# Minibinder variants against a Mytilus F5/8 type C domain-containing protein

The target is an F5/8 type C domain-containing protein from Mytilus.

Target sequence: METGEVNIALSMTATQSSQFENPSTYGAMFATDGLVPEIQYGYQCTHTGGELTPWLSIDLQNTFKIKKVVLVNRQDGNGERLHDVEVRAGQDGASFSGICGTFEGPGLTGQIVAILCQENTIGRFVRAQILMGRYPEYLSLCEMEVYT

Starting minibinder sequence: MSLEPKSFESFDEYLDYMIERFARFAEENPPTLRVAQVYVNFLADRVLSDEDKRRFLDAFPDDTLEAMAEYAREERMEAEYEFVARYIAERRAR

Predicted structure:
Amino acid sequence: METGEVNIALSMTATQSSQFENPSTYGAMFATDGLVPEIQYGYQCTHTGGELTPWLSIDLQNTFKIKKVVLVNRQDGNGERLHDVEVRAGQDGASFSGICGTFEGPGLTGQIVAILCQENTIGRFVRAQILMGRYPEYLSLCEMEVYT
Amino acid sequence: MSLEPKSFESFDEYLDYMIERFARFAEENPPTLRVAQVYVNFLADRVLSDEDKRRFLDAFPDDTLEAMAEYAREERMEAEYEFVARYIAERRAR
């Protein structure tokens, strides 16, 4: 029996900074529903509206020491929109003092990005955020996984 | 210790930043169609003047530009294909 990594974000509440079109199609819940691109049917992806620093956040319900965060990029094109991403952990969903790491990008369409967190990344909430400030950006993830 | 968003005083500063990033990405990655998709999509997804499109294309080696043209052709992105193909022809004539 392999001792596998456990994705502690699975089925947890996710929120995003804004919503592109309908949440039934692009809602934040698709970041934690466990349906990833290798599942040929039924997966969907989150999508913010156009913002300067869009984000997606997951409430893990408890405080964890976080080792790795995995970002599953969109499969349909525009993978390059995933760039200059910072991942942080926080305790209250508003303040994110725990630095995990970054992904500079640009992302490839379909890319699975693993970010190894800094040694003492601790929090209940995990946030991925594009840190730009000039031109509208869009954050879209087909899954965001969190490992301890 | 909040991190702040990157701050650009103008669109030109933003574009210079993105050009530098994509130029480095092109140096680190092979000129495959999957990689060329990144550059063509950026070109298509932004409202760029012809001058700004040329500034962007100036950053890429010839093999990357050829992959971009091939990607745009295969994906039926006619405007992008025509612009990139014309740019390649003009650069060869310099």
């Amino acid at each position: 029996m392999e001792t596998g990594e456990v994705n502690i974000a699975l089925s947890m509440t996710a929120t995003q900074s804004s919503q592109f079109e309908n949440p039934s199609t692009y809602g934040a819940m698709f970041a934690t529903d466990g349906l990833v691109p290798e599942i040929q049917y039924g997966y969907q992806c989150t999508h913010t509206g156009g913002e300067l620093t869009p984000w997606l956040s997951i409430d893990l319900q408890n405080t964890f020491k976080i080792k790795k965060v995995v970002l599953v990029n969109r499969q349909d094109g525009n993978g390059e929109r995933l760039h200059d991403v910072e991942v942080r952990a926080g305790q209250d969903g508003a303040s994110f003092s725990g630095i995990c790491g970054t992904f500079e990008g640009p992302g490839l369409t379909g890319q699975i990005v693993a970010i190894l967190c800094q040694e003492n990344t601790i929090g209940r909430f995990v946030r991925a955020q594009i840190l730009m400030g000039r031109y509208p950006e869009y954050l879209s993830l087909c899954e965001m996984e969190v490992y301890t | 210790m909040s991190l702040e968003p990157k701050s650009f005083e103008s669109f030109d500063e933003y574009l210079d930043y993105m050009i530098e990033r994509f130029a480095r990405f092109a140096e680190e990655n092979p000129p495959t169609l999957r990689v060329a998709q990144v550059y063509v999509n950026f070109l298509a997804d932004r409202v760029l003047s012809d001058e700004d499109k040329r500034r962007f294309l100036d950053a890429f080696p010839d093999d990357t530009l050829e992959a971009m043209a091939e990607y745009a052709r295969e994906e039926r992105m006619e405007a992008e294909y025509e612009f990139v193909a014309r740019y390649i022809a003009e650069r060869r004539a310099r």

All structures here are computed, and the effects on binding are predictions that no experiment has tested.

## The two helices facing the target

The first variant, Y17D+R46E, alters the starting design in two places. Binder Tyr17, in helix 1, hydrogen-bonds to target Asp84 and lies against Met132, while binder Arg46, in a loop, rests on target Tyr135. Predicted affinity falls, and the variant has no reliable docked model. A carboxylate facing Asp84 is a plausible cause, but the two mutations cannot be separated.

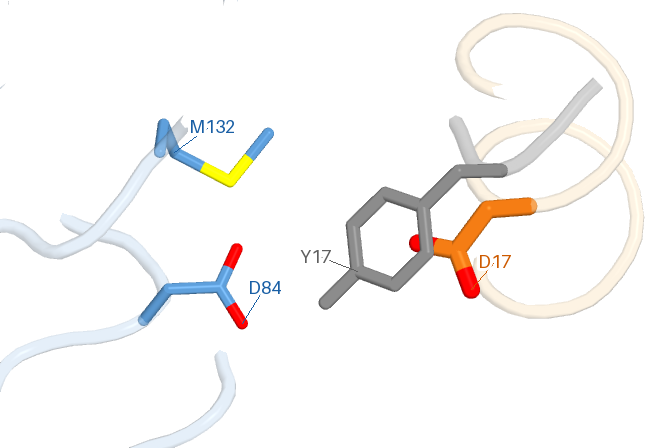
Y17D beside target Asp84 and Met132, with the old side chain gray, the new one orange and target residues blue. In every panel, a dashed line is a polar contact in that particular model; some don't hold up in repeat predictions, and the text doesn't count them.

F11A+R21H changes two helix 1 residues. Binder Phe11 lies against target Tyr135, and binder Arg21 forms salt bridges with target Asp84 and Glu104 and hydrogen bonds to the backbone of Glu104 and Gly105. The pair is predicted to destabilize the complex severely, leaving its arrangement uncertain. Alanine has no ring, and histidine is shorter than arginine and mostly uncharged, so either loss could matter.

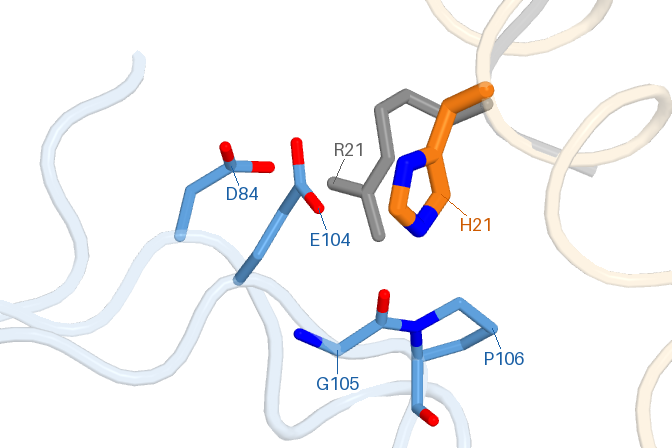
R21H, laid onto the earlier design's pose, with target Asp84, Glu104, Gly105 and Pro106.

Q37Y replaces a helix 2 glutamine that hydrogen-bonds to target Thr109. The variant comes out far behind in the prediction and cannot be placed with confidence. A rigid, bulky ring may fit poorly against this target loop.

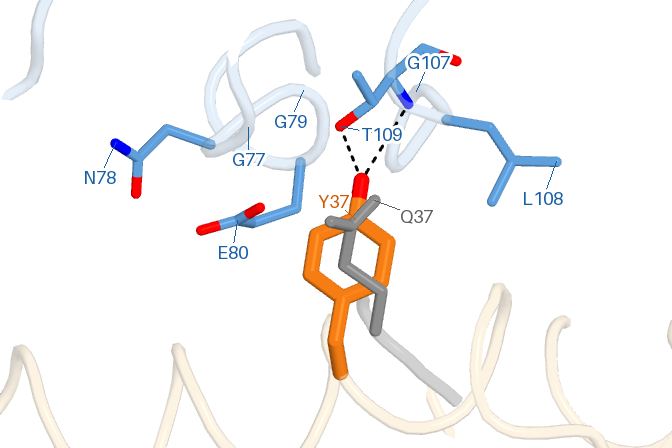
Q37Y with target Gly77 to Glu80 and Gly107 to Thr109.

Further along helix 2, F42N removes a phenylalanine that only grazes target Glu80. It is predicted to be deleterious, and no dependable pose emerges. So marginal a contact does not explain the result, though the ring may support the binder's own fold.

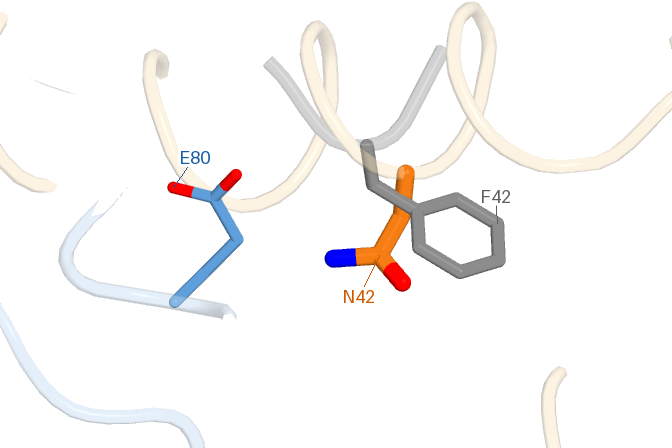
F42N near target Glu80.

R21N+Q37M exchanges the binder arginine that bridges target Asp84 and Glu104, along with the glutamine bonded to target Thr109. Predicted affinity falls sharply, again without a trustworthy pose. Asparagine cannot form salt bridges and methionine is a poor hydrogen-bond partner, but the share of each is unknown. The starting design remains the running best.

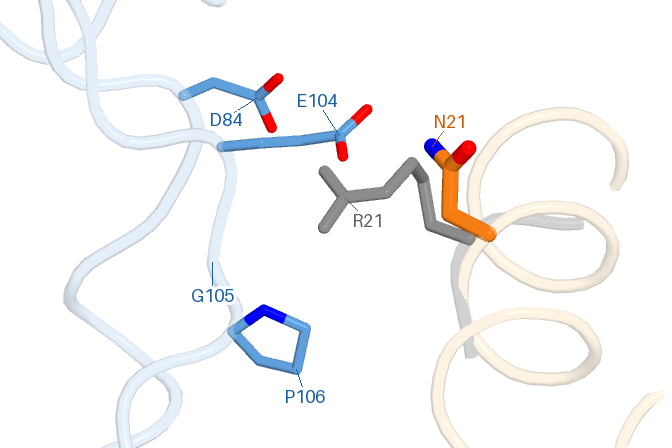
R21N, laid onto the earlier design's pose, with target Asp84, Glu104, Gly105 and Pro106.

## The N-terminal loop and the polar helix contacts

L3F enlarges a leucine in the binder's N-terminal loop that sits on target Glu86 and Leu131. The variant is predicted to bind much more tightly and becomes the running best. Phe3 keeps Glu86 and trades Leu131 for target Arg88, Arg127 and Gln129. A flat ring probably suits these long side chains, and aromatic faces interact well with arginine. Binder Lys6 also gains a backbone hydrogen bond with target Leu131, and binder Asn41 a contact with target Asn78.

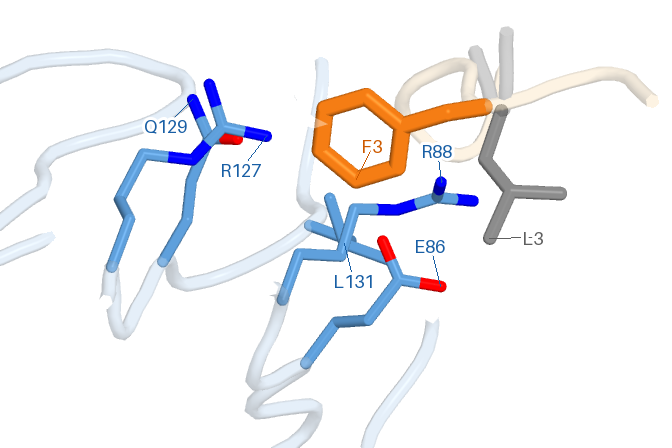
L3F among target Glu86, Arg88, Arg127, Gln129 and Leu131.

In the same loop, K6D reverses the charge of a lysine that pairs with target Asp84 and makes backbone hydrogen bonds with Leu131 and Gly133. The mutation is predicted to be strongly deleterious, with no well-defined binding mode. It likely turns attraction to Asp84 into repulsion.

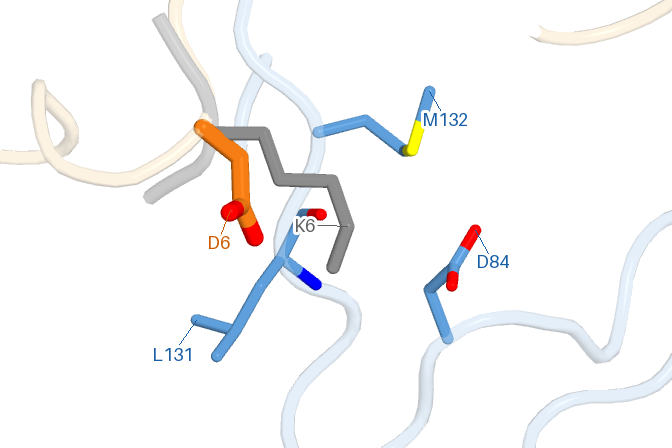
K6D with target Asp84, Leu131 and Met132.

S10T adds a methyl group to the serine just before helix 1, which brushes target Arg134. This variant comes out behind in the prediction. Thr10 lightly touches target Arg134 and Tyr135, and binder Asn41 loses target Asn78. These small shifts offer no clear explanation.

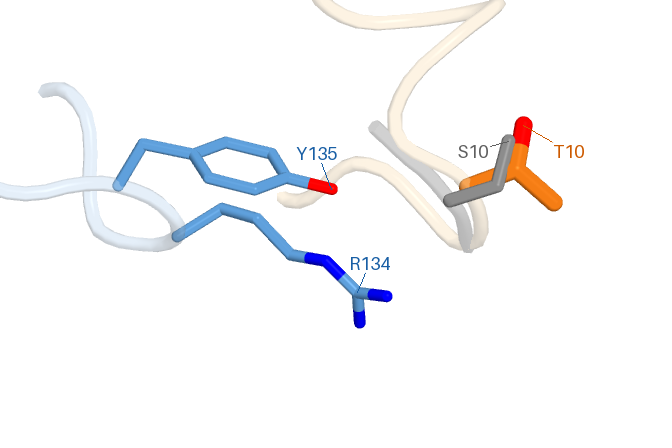
S10T beside target Arg134 and Tyr135.

Q37E puts an acid in place of the binder amide bonded to target Thr109. The mutation is predicted to be neutral and is not carried forward. Glu37 keeps that bond and adds one to the backbone of target Asn78, but lies close to the like-charged Glu80. Binder Asn41 moves from Asn78 to Glu80, while binder Tyr14 and Arg46 lose their links to target Glu137. Gains and losses may cancel, and a polar side chain of glutamine's size appears to fit here.

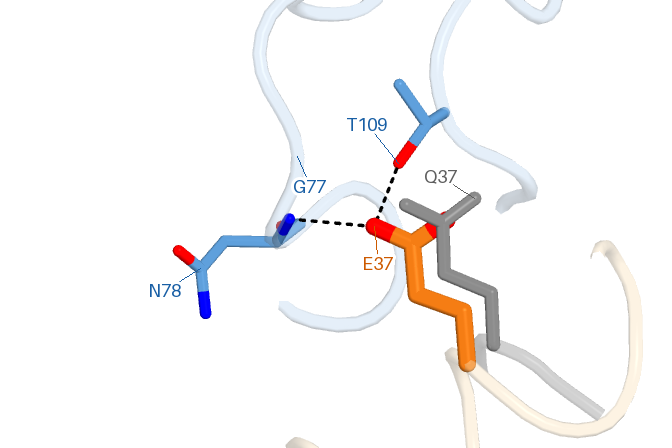
Q37E with target Gly77, Asn78 and Thr109.

R24H replaces a helix 1 arginine that forms a salt bridge with target Glu104. The variant is predicted to bind far more weakly, and its placement is unreliable. Histidine probably lacks both the reach and the steady positive charge that this pairing needs.

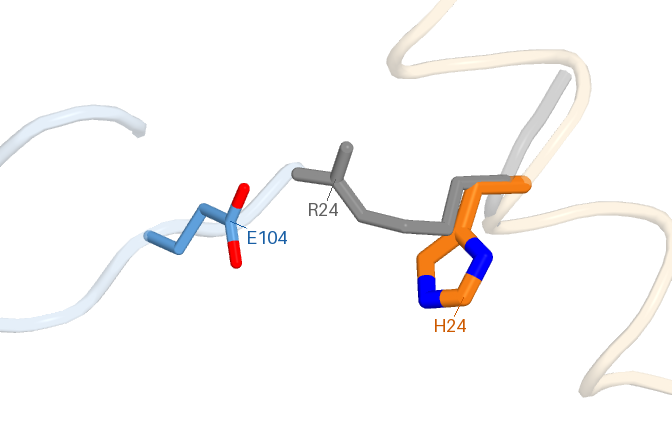
R24H opposite target Glu104.

F3I substitutes a branched aliphatic side chain for the binder ring lying across target Glu86, Arg88, Arg127 and Gln129. Predicted affinity falls, so the running best keeps Phe3. Ile3 touches only Glu86 and Leu131, as leucine did, and binder Tyr14 and Asn41 lose target Glu137 and Asn78, although Lys6 gains a backbone bond with target Met132. The comparison suggests that the ring's breadth matters more than hydrophobicity alone.

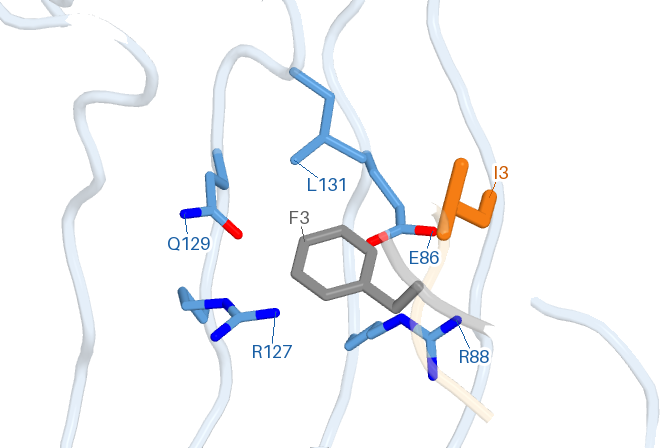
F3I among target Glu86, Arg88, Arg127, Gln129 and Leu131.

## Around target Glu80 and Pro106

V38A trims a helix 2 valine that presses against target Glu80, Pro106 and Leu108. The mutation is predicted to stabilize the complex and joins L3F in the running best. Ala38 makes only glancing contact with Glu80 and Leu108, and binder Asn41 loses target Asn78, so added contacts are not the explanation. Alanine may relieve crowding, and it also favors a helix more than valine does.

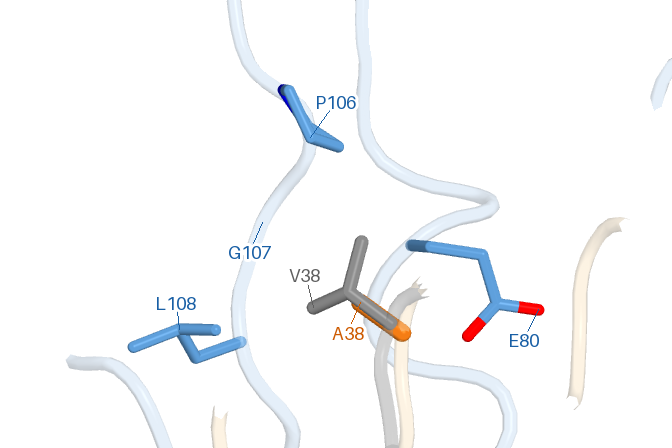
V38A facing target Glu80, Pro106, Gly107 and Leu108.

F22H makes a polar ring of the helix 1 phenylalanine that rests on target Glu80 and Pro106. It is predicted to destabilize the complex. His22 hardly reaches Pro106, and binder Tyr14, Tyr17 and Met18 lose contacts with target Glu137, Asp84 and His83, respectively, though binder Asn41 gains a hydrogen bond to Glu80. The larger, nonpolar ring likely covers the proline better and helps seat the helix.

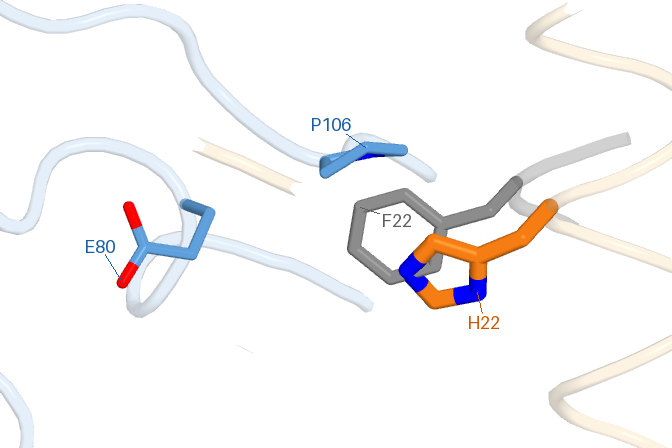
F22H beside target Glu80 and Pro106.

E9K+F25Y changes binder Glu9, a loop residue just within reach of target Arg134, and binder Phe25, which covers target Pro106 and Leu108 from helix 1. Predicted affinity falls steeply. Both new residues keep the old contacts, and the only loss is the bond from binder Gln37 to target Thr109. Lysine might be repelled by Arg134, or the hydroxyl might sit poorly on a nonpolar patch, but the contacts do not settle the cause.

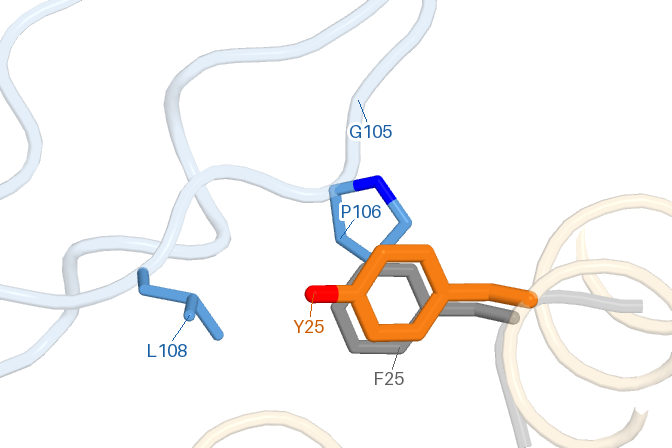
F25Y over target Gly105, Pro106 and Leu108.

N41E lengthens and charges a helix 2 asparagine that skims target Gly77, Asn78 and Glu80. The variant comes out ahead in the prediction and is the new running best. Glu41 lies against Gly77 and hydrogen-bonds to the backbone of Asn78, while binder Phe42 settles onto Glu80. The extra reach to the backbone seems to outweigh having another acid close to Glu80.

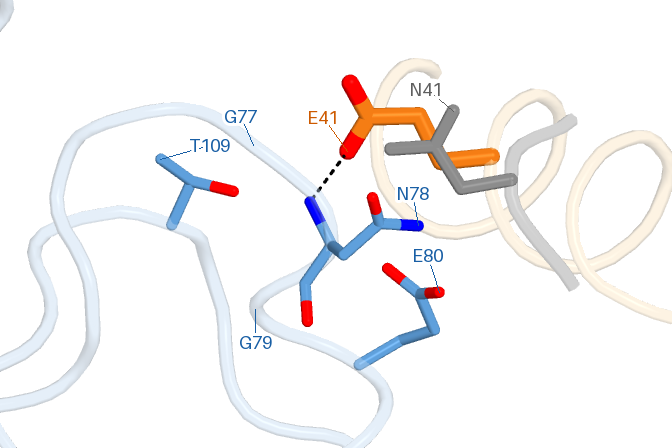
N41E with target Gly77, Asn78, Gly79, Glu80 and Thr109.

## Helix 1 and the loop leading into it

S10D+M18R alters binder Ser10, at the fringe of target Arg134 and Tyr135, and binder Met18, which leans on target His83. The pair is predicted to be beneficial, and both mutations enter the running best. Asp10 stays peripheral, whereas Arg18 keeps the His83 contact and adds a hydrogen bond to it. Binder Arg46 gains a bond to the backbone of target Pro136, and Phe3 shifts from target Thr102 to Arg88. Binder Arg21 and Phe22 lose target Pro106 and Glu80, respectively. Arginine may suit the acidic surroundings and aspartate may cap helix 1, but neither mutation is tested alone.

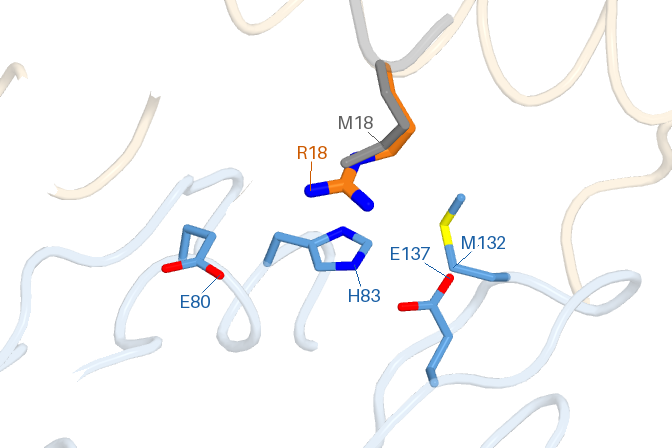
M18R with target Glu80, His83, Met132 and Glu137.

F8Y+R21Y introduces two tyrosines. Binder Phe8 lies on target Met132 and Arg134, making a backbone hydrogen bond to the latter, and binder Arg21 pairs with target Glu104 and bonds to the Gly105 backbone. The variant is predicted to bind much more weakly and yields no convincing pose. Every variant lacking Arg21 falls far behind, which suggests that its charge matters, although each carries a second mutation.

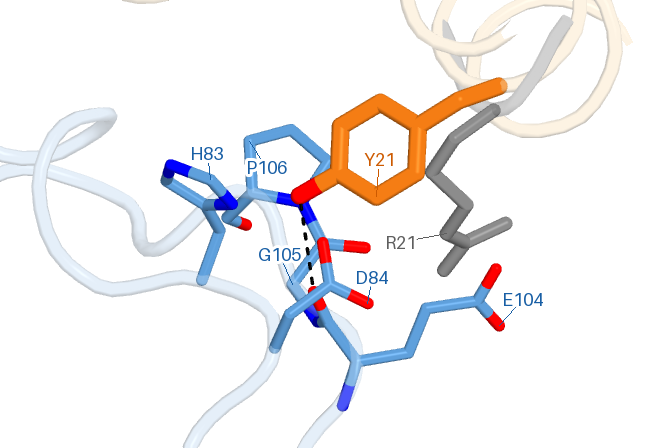
R21Y with target His83, Asp84, Glu104, Gly105 and Pro106.

F11Y adds a hydroxyl to the binder ring that rests on target Tyr135, where the binder backbone also makes a hydrogen bond. Predicted affinity is essentially unchanged, and the running best keeps Phe11. Tyr11 preserves both interactions, so either ring seems to serve. Elsewhere, binder Phe42 gains contact with target Glu80, and binder Arg46 loses target Pro136 and Glu137.

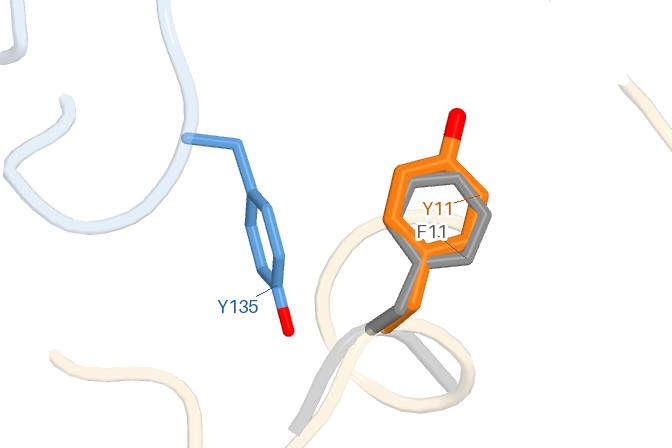
F11Y against target Tyr135.

## The interface as a whole

The best design overall carries L3F+S10D+M18R+V38A+N41E. It is predicted to bind far more tightly than the starting design, and its interface is modeled with confidence.

Final minibinder sequence: MSFEPKSFEDFDEYLDYRIERFARFAEENPPTLRVAQAYVEFLADRVLSDEDKRRFLDAFPDDTLEAMAEYAREERMEAEYEFVARYIAERRAR

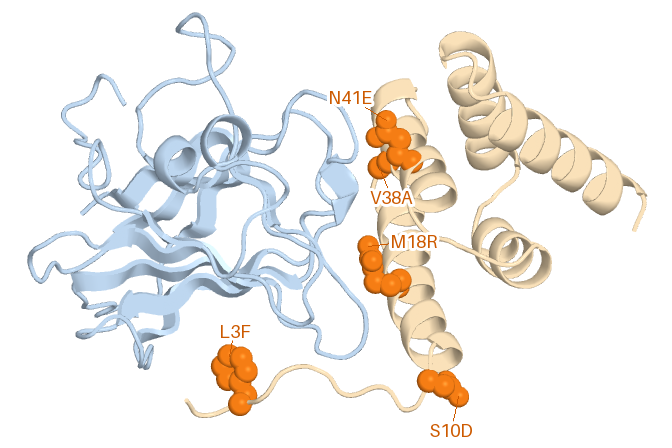
The final complex, with the target pale blue, the binder pale orange and the side chains that differ from the start as orange spheres.

The predictions favor long, positively charged side chains opposite the target's acids: binder Lys6 at Asp84, and Arg21 and Arg24 at Glu104. They also favor aromatic rings, with binder Phe3 on target Glu86 and Arg88, and Phe22 on Pro106. Binder position 11 accepts phenylalanine or tyrosine against target Tyr135. Binder Phe8, Tyr14 and Tyr17 around target Met132, and Phe25 on Pro106 and Leu108, complete the aromatic surface, though their individual contributions are untested.

On helix 2, the predictions favor a small residue at position 38, a glutamate at 41 that reaches the backbone of target Asn78, and glutamine or glutamate at 37. Arg18 at target His83 is supported only together with Asp10.

The changes they disfavor are an acid facing target Asp84, loss of the arginines at Glu104, a bulky ring at binder position 37, threonine in place of binder Ser10, and the smaller side chains tried in place of binder Phe3, Phe22 and Phe42.